The starting design was a 71-residue minibinder that laid two helices against a putative kinase from Allocatelliglobosispora scoriae. All structures and outcomes described here are computed predictions, and real binding may differ.

Target sequence: MMMKRPKLFLTVGLPCTGKTTAARRIEVEEEALRLTKDEWVKALYGHENPTSASDVIEGRLIQIGLRALELGNNVVIDYGLWGRDERSALRQAAADRGAAVELLYFELTPAEQRTRRDRRQAEAPHTTWPMSDEELAGWAAAIEIPTRGELDGSEPVDDPPAGFATWDEWREYRWPPSVEG

Starting binder: GDDDDDDDEVLEIIVRELLKNRNSEDSEAILAELFKVYIDYKFANPKSPEEFEKVLEKAKEEYREKKERRR

In silico complex, binder last:
Amino acid sequence: MMMKRPKLFLTVGLPCTGKTTAARRIEVEEEALRLTKDEWVKALYGHENPTSASDVIEGRLIQIGLRALELGNNVVIDYGLWGRDERSALRQAAADRGAAVELLYFELTPAEQRTRRDRRQAEAPHTTWPMSDEELAGWAAAIEIPTRGELDGSEPVDDPPAGFATWDEWREYRWPPSVEG
Amino acid sequence: GDDDDDDDEVLEIIVRELLKNRNSEDSEAILAELFKVYIDYKFANPKSPEEFEKVLEKAKEEYREKKERRR
């Protein structure tokens, strides 16, 4: 029996940049399990946004996604993944499981992003809380923009940061198994 | 230890249920209930993957009953 090589898709970008729309397309076209964290957080907590529980939820969804890769399924993780270390950890986890990785970076100008935010708020005001111009600007400053080599896979995965022997160990630190953990 | 192998079996069950319910109108609610069961598994200490499956089937039935009572 020959097994098809699974692929992990990572959508990277700020809110309101079209990354979830692309993740939904990948889900259909690649028959992939789609893990969009905002949908899960909303389903579990409703109108609240629990900061520390979000990290636990993200980590649990990653465990599910990696297991799906091990079972031969395509997966899309639609989180945002603003940090290079987060992307490196997932690139390494996929490689360890024999999966290919594709990063998709979604970028809009600040004006385009504000326009999409305003339209969403006007047309569907109950779907999320409002996002201020200051929040959008702060998030744009926080994202570590992927390099071309990261996006096309020519750049090797970084070594884990000092203090971590493996990316698996770093991943448990970043996404702890419990809120007290 | 030995609990790691049980976690892999539990995760496989979860993956199978998620793939089965992909694109369902109710998929978001079903997935949230499955995730609550997974969280309870890690904290409520079910002794085996078989016990987890029983908890999972109970959660699915409770969801169906809520849906029917909505009428």
């Amino acid at each position: 029996m020959m097994m098809k090589r699974p692929k992990l898709f990572l959508t990277v970008g700020l809110p309101c940049t079209g990354k979830t729309t692309a993740a939904r397309r990948i889900e259909v076209e690649e028959e992939a399990l789609r893990l969009t964290k905002d949908e899960w957080v909303k389903a579990l907590y409703g109108h609240e946004n629990p900061t520390s529980a979000s990290d636990v939820i993200e980590g649990r969804l990653i465990q599910i996604g990696l297991r799906a890769l091990e079972l031969g399924n395509n997966v899309v993780i639609d989180y945002g993944l603003w940090g290079r270390d987060e992307r490196s950890a997932l690139r390494q986890a996929a490689a360890d499981r024999g999966a290919a990785v594709e990063l998709l970076y979604f970028e809009l100008t600040p004006a385009e992003q504000r326009t999409r935010r305003d339209r969403r708020q006007a047309e569907a005001p109950h779907t999320t809380w409002p996002m201020s111009d200051e929040e959008l600007a702060g998030w744009a400053a926080a994202i570590e923009i992927p390099t071309r080599g990261e996006l096309d896979g020519s750049e090797p995965v970084d070594d884990p940061p000092a203090g971590f022997a493996t990316w698996d160990e770093w991943r448990e630190y970043r996404w702890p198994p419990s809120v007290e953990g | 230890g030995d609990d790691d192998d049980d976690d892999d079996e539990v995760l496989e069950i979860i993956v199978r249920e998620l793939l089965k319910n992909r694109n369902s109108e109710d998929s978001e609610a079903i997935l949230a209930e499955l995730f609550k069961v997974y969280i309870d598994y890690k904290f409520a200490n079910p002794k085996s993957p078989e016990e987890f499956e029983k908890v999972l089937e109970k959660a699915k039935e409770e969801y169906r009953e809520k849906k029917e009572r909505r009428r």

On the binder's first helix, L11, I14 and V15 gathered around target I64, while E12 formed a salt bridge with target R67. From the second helix, F35 reached among target W40, L44, I57, R60, L61 and I64, a largely hydrophobic surface. All substitutions were made in the binder, each time on the best design so far, the incumbent.

Round 1 combined V15W, F35Y and I39E. V15 had touched target I64, R67, A68 and L71, F35 the hydrophobic surface, and I39 target R60. For this variant, binding probably deteriorated. It could not be placed reliably, perhaps because tryptophan crowded the first helix or the added polarity disturbed the second.

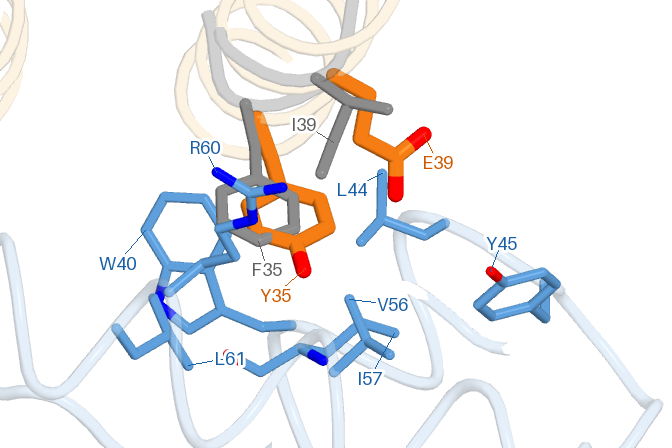
F35Y and I39E overlaid on the earlier pose near target W40, I57 and R60, with old side chains gray, new ones orange and target residues blue. Only one of the repeated predictions is pictured each time, with dashes for its possible hydrogen bonds; a bond that most other predictions lack is treated as absent in the text.

Round 2 tried L11A, L31F and F43L. L11 had met target Q63, I64 and R67, L31 target W40, and F43 target S178. The incumbent was predicted to remain the better binder. No dependable arrangement emerged, and one possible cause was the hydrophobic cover lost with alanine.

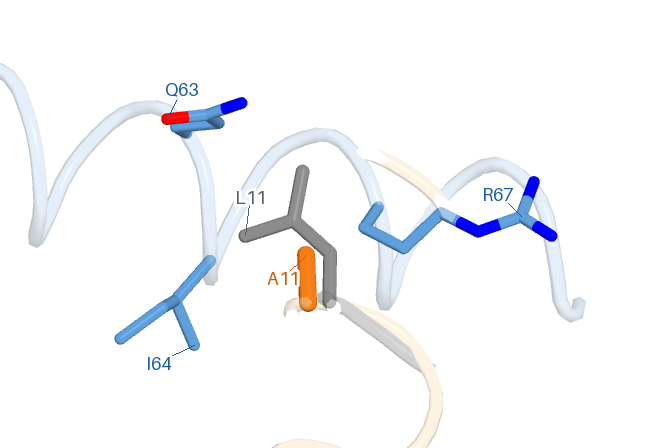
L11A beside target Q63, I64 and R67.

Round 3 introduced E12W, A32W and F35E, replacing the partner of target R67, a small residue against target A43, and the central ring. Carrying these, the binder was expected to attach less firmly. Its placement was uncertain. Burying a carboxylate among hydrocarbons is costly and may have compounded the loss of the salt bridge.

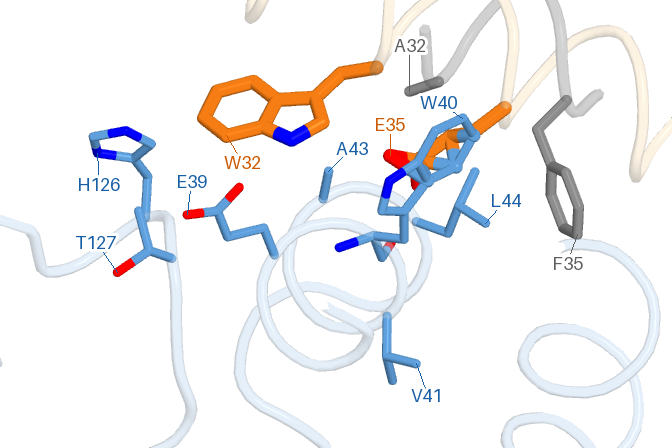
F35E and A32W near target W40, A43 and L44.

Round 4 made V15A, F35H and Y38F. The first two positions had flanked target I64, while Y38 had touched target R60 and hydrogen-bonded to Q63. Binding was probably compromised. The complex was poorly defined, and a smaller side chain, a more polar ring or the missing hydroxyl could each have contributed.

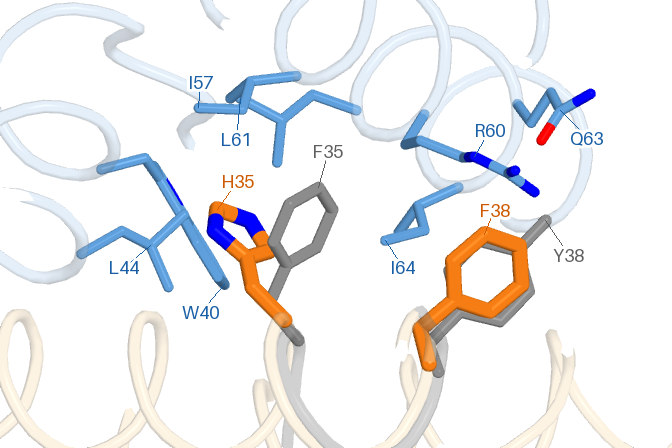
F35H and Y38F overlaid on the earlier pose near target W40, R60 and Q63.

Round 5 brought L18S, K36Y and Y38D. L18 had rested against target L33 and W40, K36 against target L44, and Y38 against target R60 and Q63. Relative to the incumbent, this made a poorer predicted binder. It found no clear position, possibly because serine and aspartate offered too little nonpolar surface.

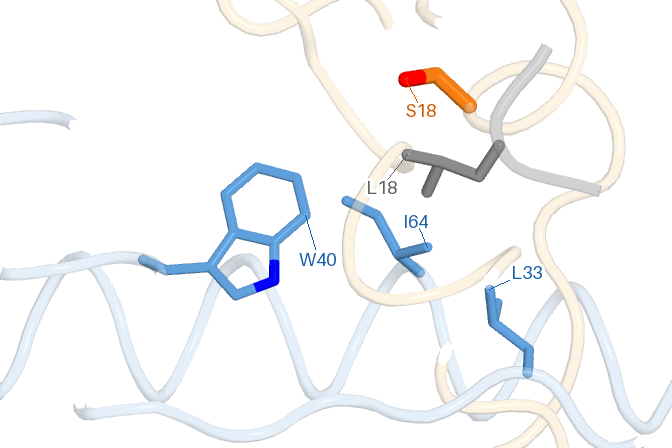
L18S overlaid on the earlier pose beside target L33, W40 and I64.

Round 6 paired V15Y with K42T. V15 had nestled by target I64 and A68, and K42 had lain against the like-charged target R60. For this pair, predicted binding weakened. With no trustworthy pose, one can only infer that tyrosine's bulk outweighed any relief from charge repulsion.

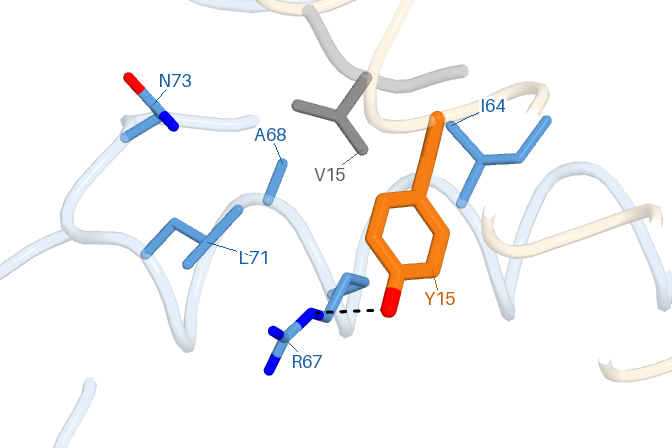
V15Y among target I64, R67, A68 and L71.

Round 7 tested E12D and F35I, changing the acid paired with target R67 and the ring beside target W40 and L61. The incumbent was again expected to bind better. The variant's position was unresolved. Both substitutions preserved chemical character, which suggested that reach and shape also mattered.

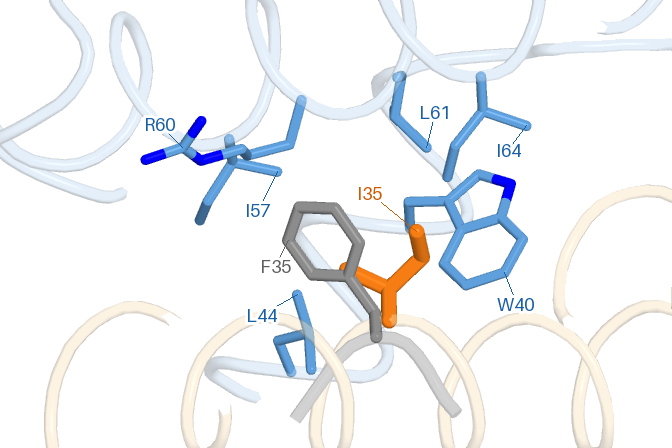
F35I among target W40, L44, I57 and L61.

Round 8 combined D7E and A32P. D7, on the first helix, had made no lasting contact, and A32, on the second, had touched target A43. Carrying both, the binder was predicted to attach far more firmly, and it became the incumbent.

E7 still had no steady partner, and P32 still met target A43. Elsewhere, binder E28 gained a salt bridge to target R24, R16 reached target L71, and I39 reached target I57, while binder I14, V15 and L18 parted from target I64, L71 and L33, respectively. Proline restricts the backbone and may have adjusted how the helices sat, although neither substitution was tested alone.

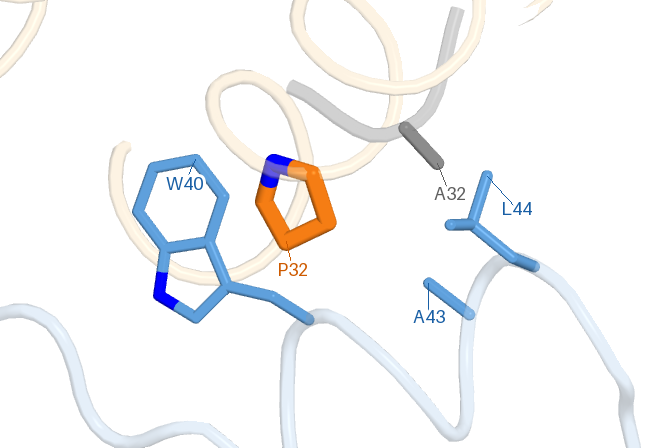
A32P beside target W40, A43 and L44.

Round 9 tried E12D and I14V. E12 had paired with target R67, while I14 now had no steady contact. Binding was probably impaired. D12 kept the salt bridge, V14 stayed clear of the target, and binder R16 came near target R67. The shorter acid may have drawn these positive charges together, but the contacts did not settle the cause.

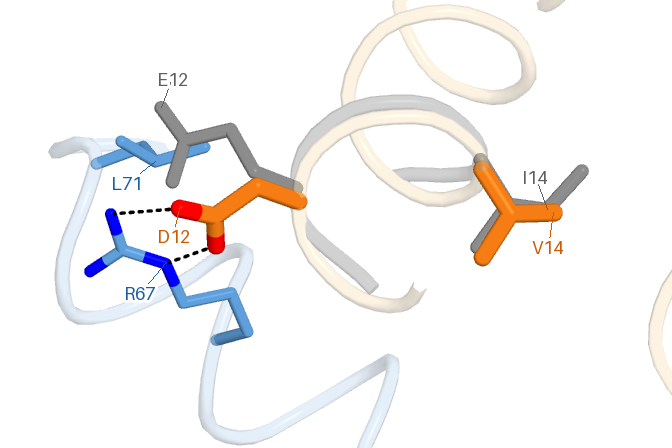
E12D and I14V with target R67 and L71.

Round 10 made D8Y and P32Q. D8 had only grazed target R67, and P32 had sat against target A43. Relative to the incumbent, the result was a far poorer predicted binder. It lacked a reliable pose, consistent with a structural role for proline, though the tyrosine could also have interfered.

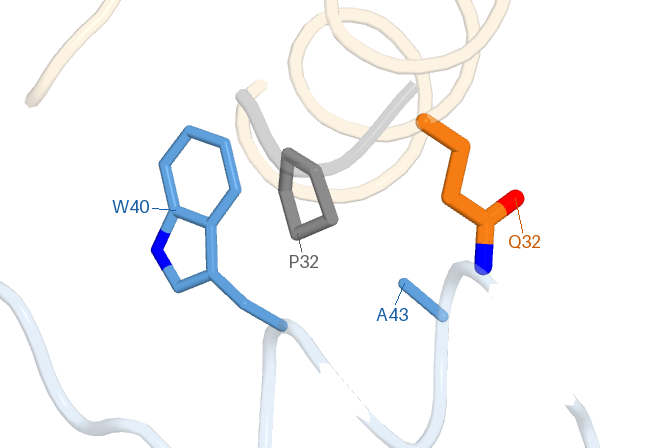
P32Q beside target W40 and A43.

Round 11 introduced L18Y and P32E, where leucine had touched target W40 and I64 and proline target A43. For this variant, binding probably deteriorated sharply. Its contacts could not be assigned. Removing proline had again accompanied a large loss, but crowding by Y18 was another plausible cause.

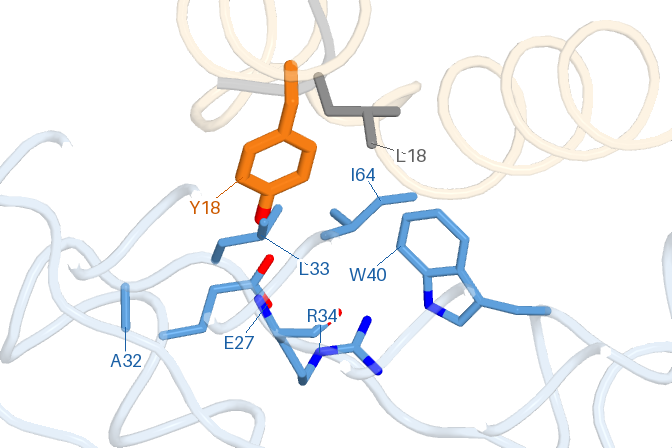
L18Y overlaid on the earlier pose near target L33, W40 and I64.

Round 12 paired L11W with V15A. Both original residues had touched target I64 and R67, and V15 also A68. The incumbent was predicted to be much the better binder. No convincing complex formed, suggesting that enlarging one side chain while shrinking its neighbor spoiled the fit to this target helix.

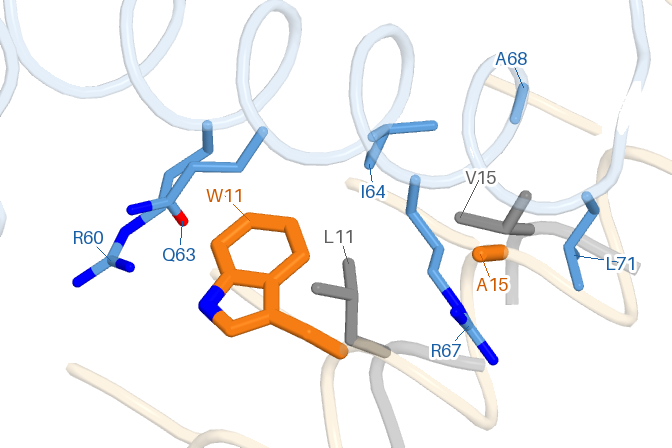
L11W and V15A along target I64, R67 and A68.

Round 13 combined I14V, K42L and S48D. Neither I14 nor the loop residue S48 had a steady contact, and K42 lay near target R60. Carrying all three, the binder was expected to attach more firmly, and it took over as incumbent.

L42 rested against target R60, V14 brushed target I64, and D48 remained free. Binder E7 gained a salt bridge to target R60 as binder I39 lost touch with it. Binder F43 reached target A53, and R16 approached target R67, so that like-charge pairing was evidently tolerable. Leucine plausibly removed repulsion while covering arginine's hydrocarbon stem, though its share was not isolated.

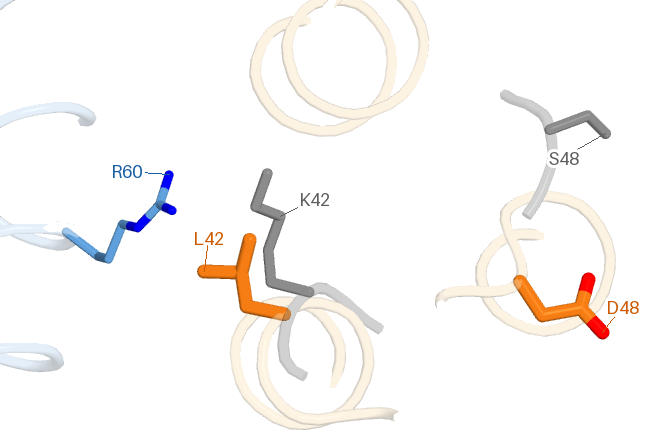
K42L and S48D with target R60.

Round 14 made E12Q, V15D and L18G. E12 had paired with target R67, V15 had touched target I64, R67 and A68, and L18 target W40 and I64. Predicted binding was severely compromised. The binder had no settled position, presumably because its first helix had lost both a charge pair and hydrophobic surface.

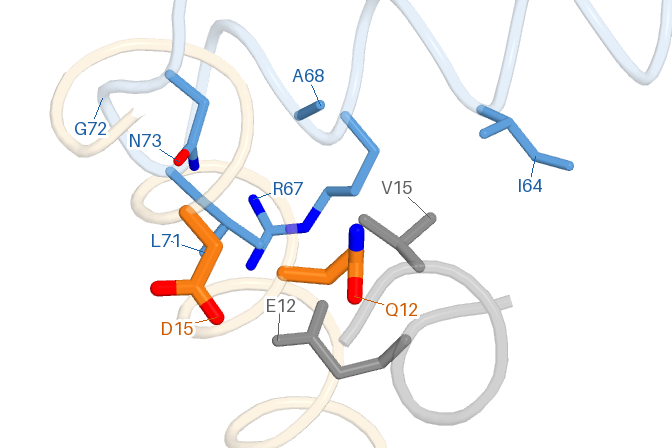
V15D and E12Q overlaid on the earlier pose near target I64, R67 and A68.

Round 15 tried R16A, F35I and K36Y. R16 had touched target L71, F35 target W40, L44, I57, L61 and I64, and K36 target L44. Against the incumbent, these made a much poorer modelled binder.

A16 lost its contact, and I35 reached only target W40, A43 and L44. Y36 touched target A43 and L44 and hydrogen-bonded to the A43 backbone. Binder D8, E12 and V14 gained contacts, while L18, L19 and I39 lost some. The gains apparently could not offset the losses, notably the ring's reach to target I57, L61 and I64.

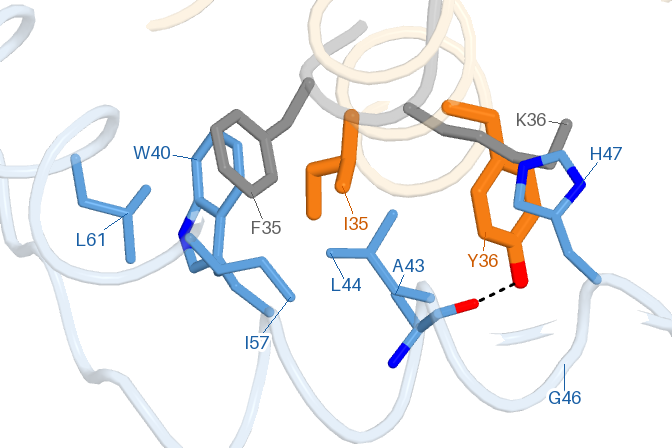
F35I and K36Y near target W40, A43, L44 and I57.

Round 16 brought L19N, E28W and K36S. L19 had met target L33, A68 and N73, E28 had paired with target R24, and K36 had touched target L44. For this variant, binding probably fell steeply. Its placement was doubtful, perhaps because nonpolar contact and a salt bridge were surrendered together.

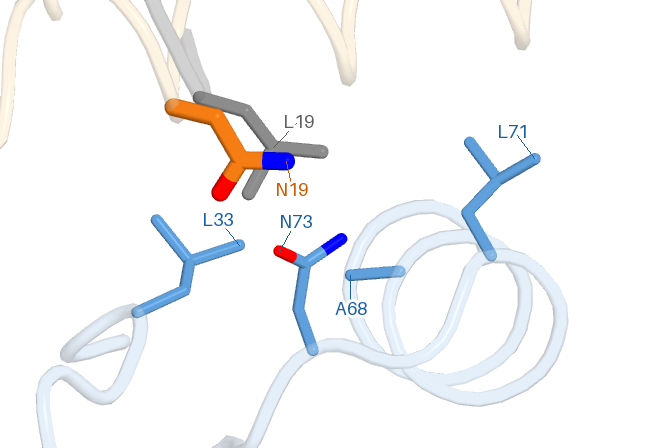
L19N near target L33, A68 and N73.

Round 17 paired E33Y, on the second helix, with P46G, in a loop. Neither original residue had steadily touched the target. The incumbent was predicted to be outperformed, and both substitutions were kept. The new residues also lacked lasting contacts, but binder V14 settled against target I64 and I39 regained target R60. The effect may have been indirect, and the contacts did not explain how it arose.

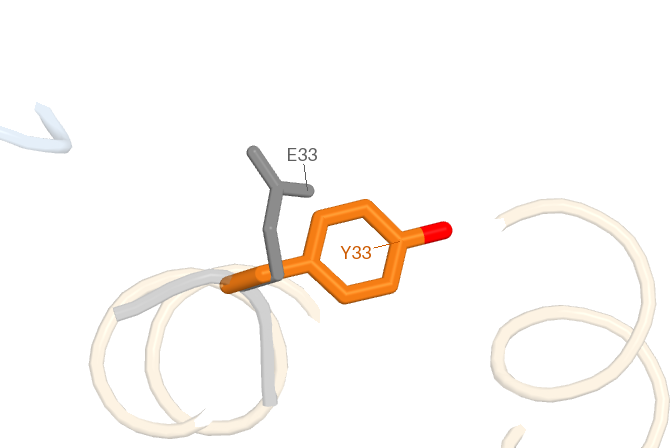
E33Y, with no target residue near enough to draw.

This design was the best overall and was predicted to bind far better than the start, with a confidently modelled interface. It carried D7E, I14V, A32P, E33Y, K42L, P46G and S48D.

Final binder: GDDDDDEDEVLEIVVRELLKNRNSEDSEAILPYLFKVYIDYLFANGKDPEEFEKVLEKAKEEYREKKERRR

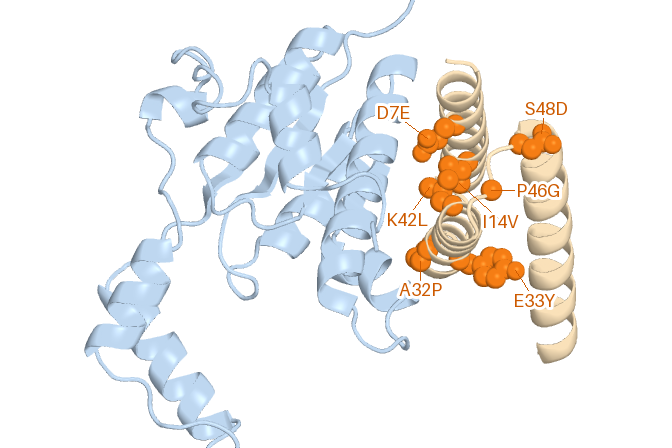
The final complex, with the target pale blue, the binder pale orange and side chains that differ from the start as orange spheres.

For this target, the predictions favored a closely fitted hydrophobic center. Binder F35 spanned target W40, L44, I57, L61 and I64, while aliphatic L11, V15, L18 and L19 covered the surface around target I64 and A68. At the rim, binder E7, E12 and E28 paired with target R60, R67 and, in the final design, R34. Proline at binder position 32 and leucine at 42 were also favored, though each arrived with other substitutions.

Since substitutions always came in groups, the cautions are inferences too. The predictions argued against replacing the binder's phenylalanine at 35 with polar or shorter side chains, against bulky, tiny or charged residues at 15, and against giving up the leucine at 18, the glutamate at 12 or the proline at 32.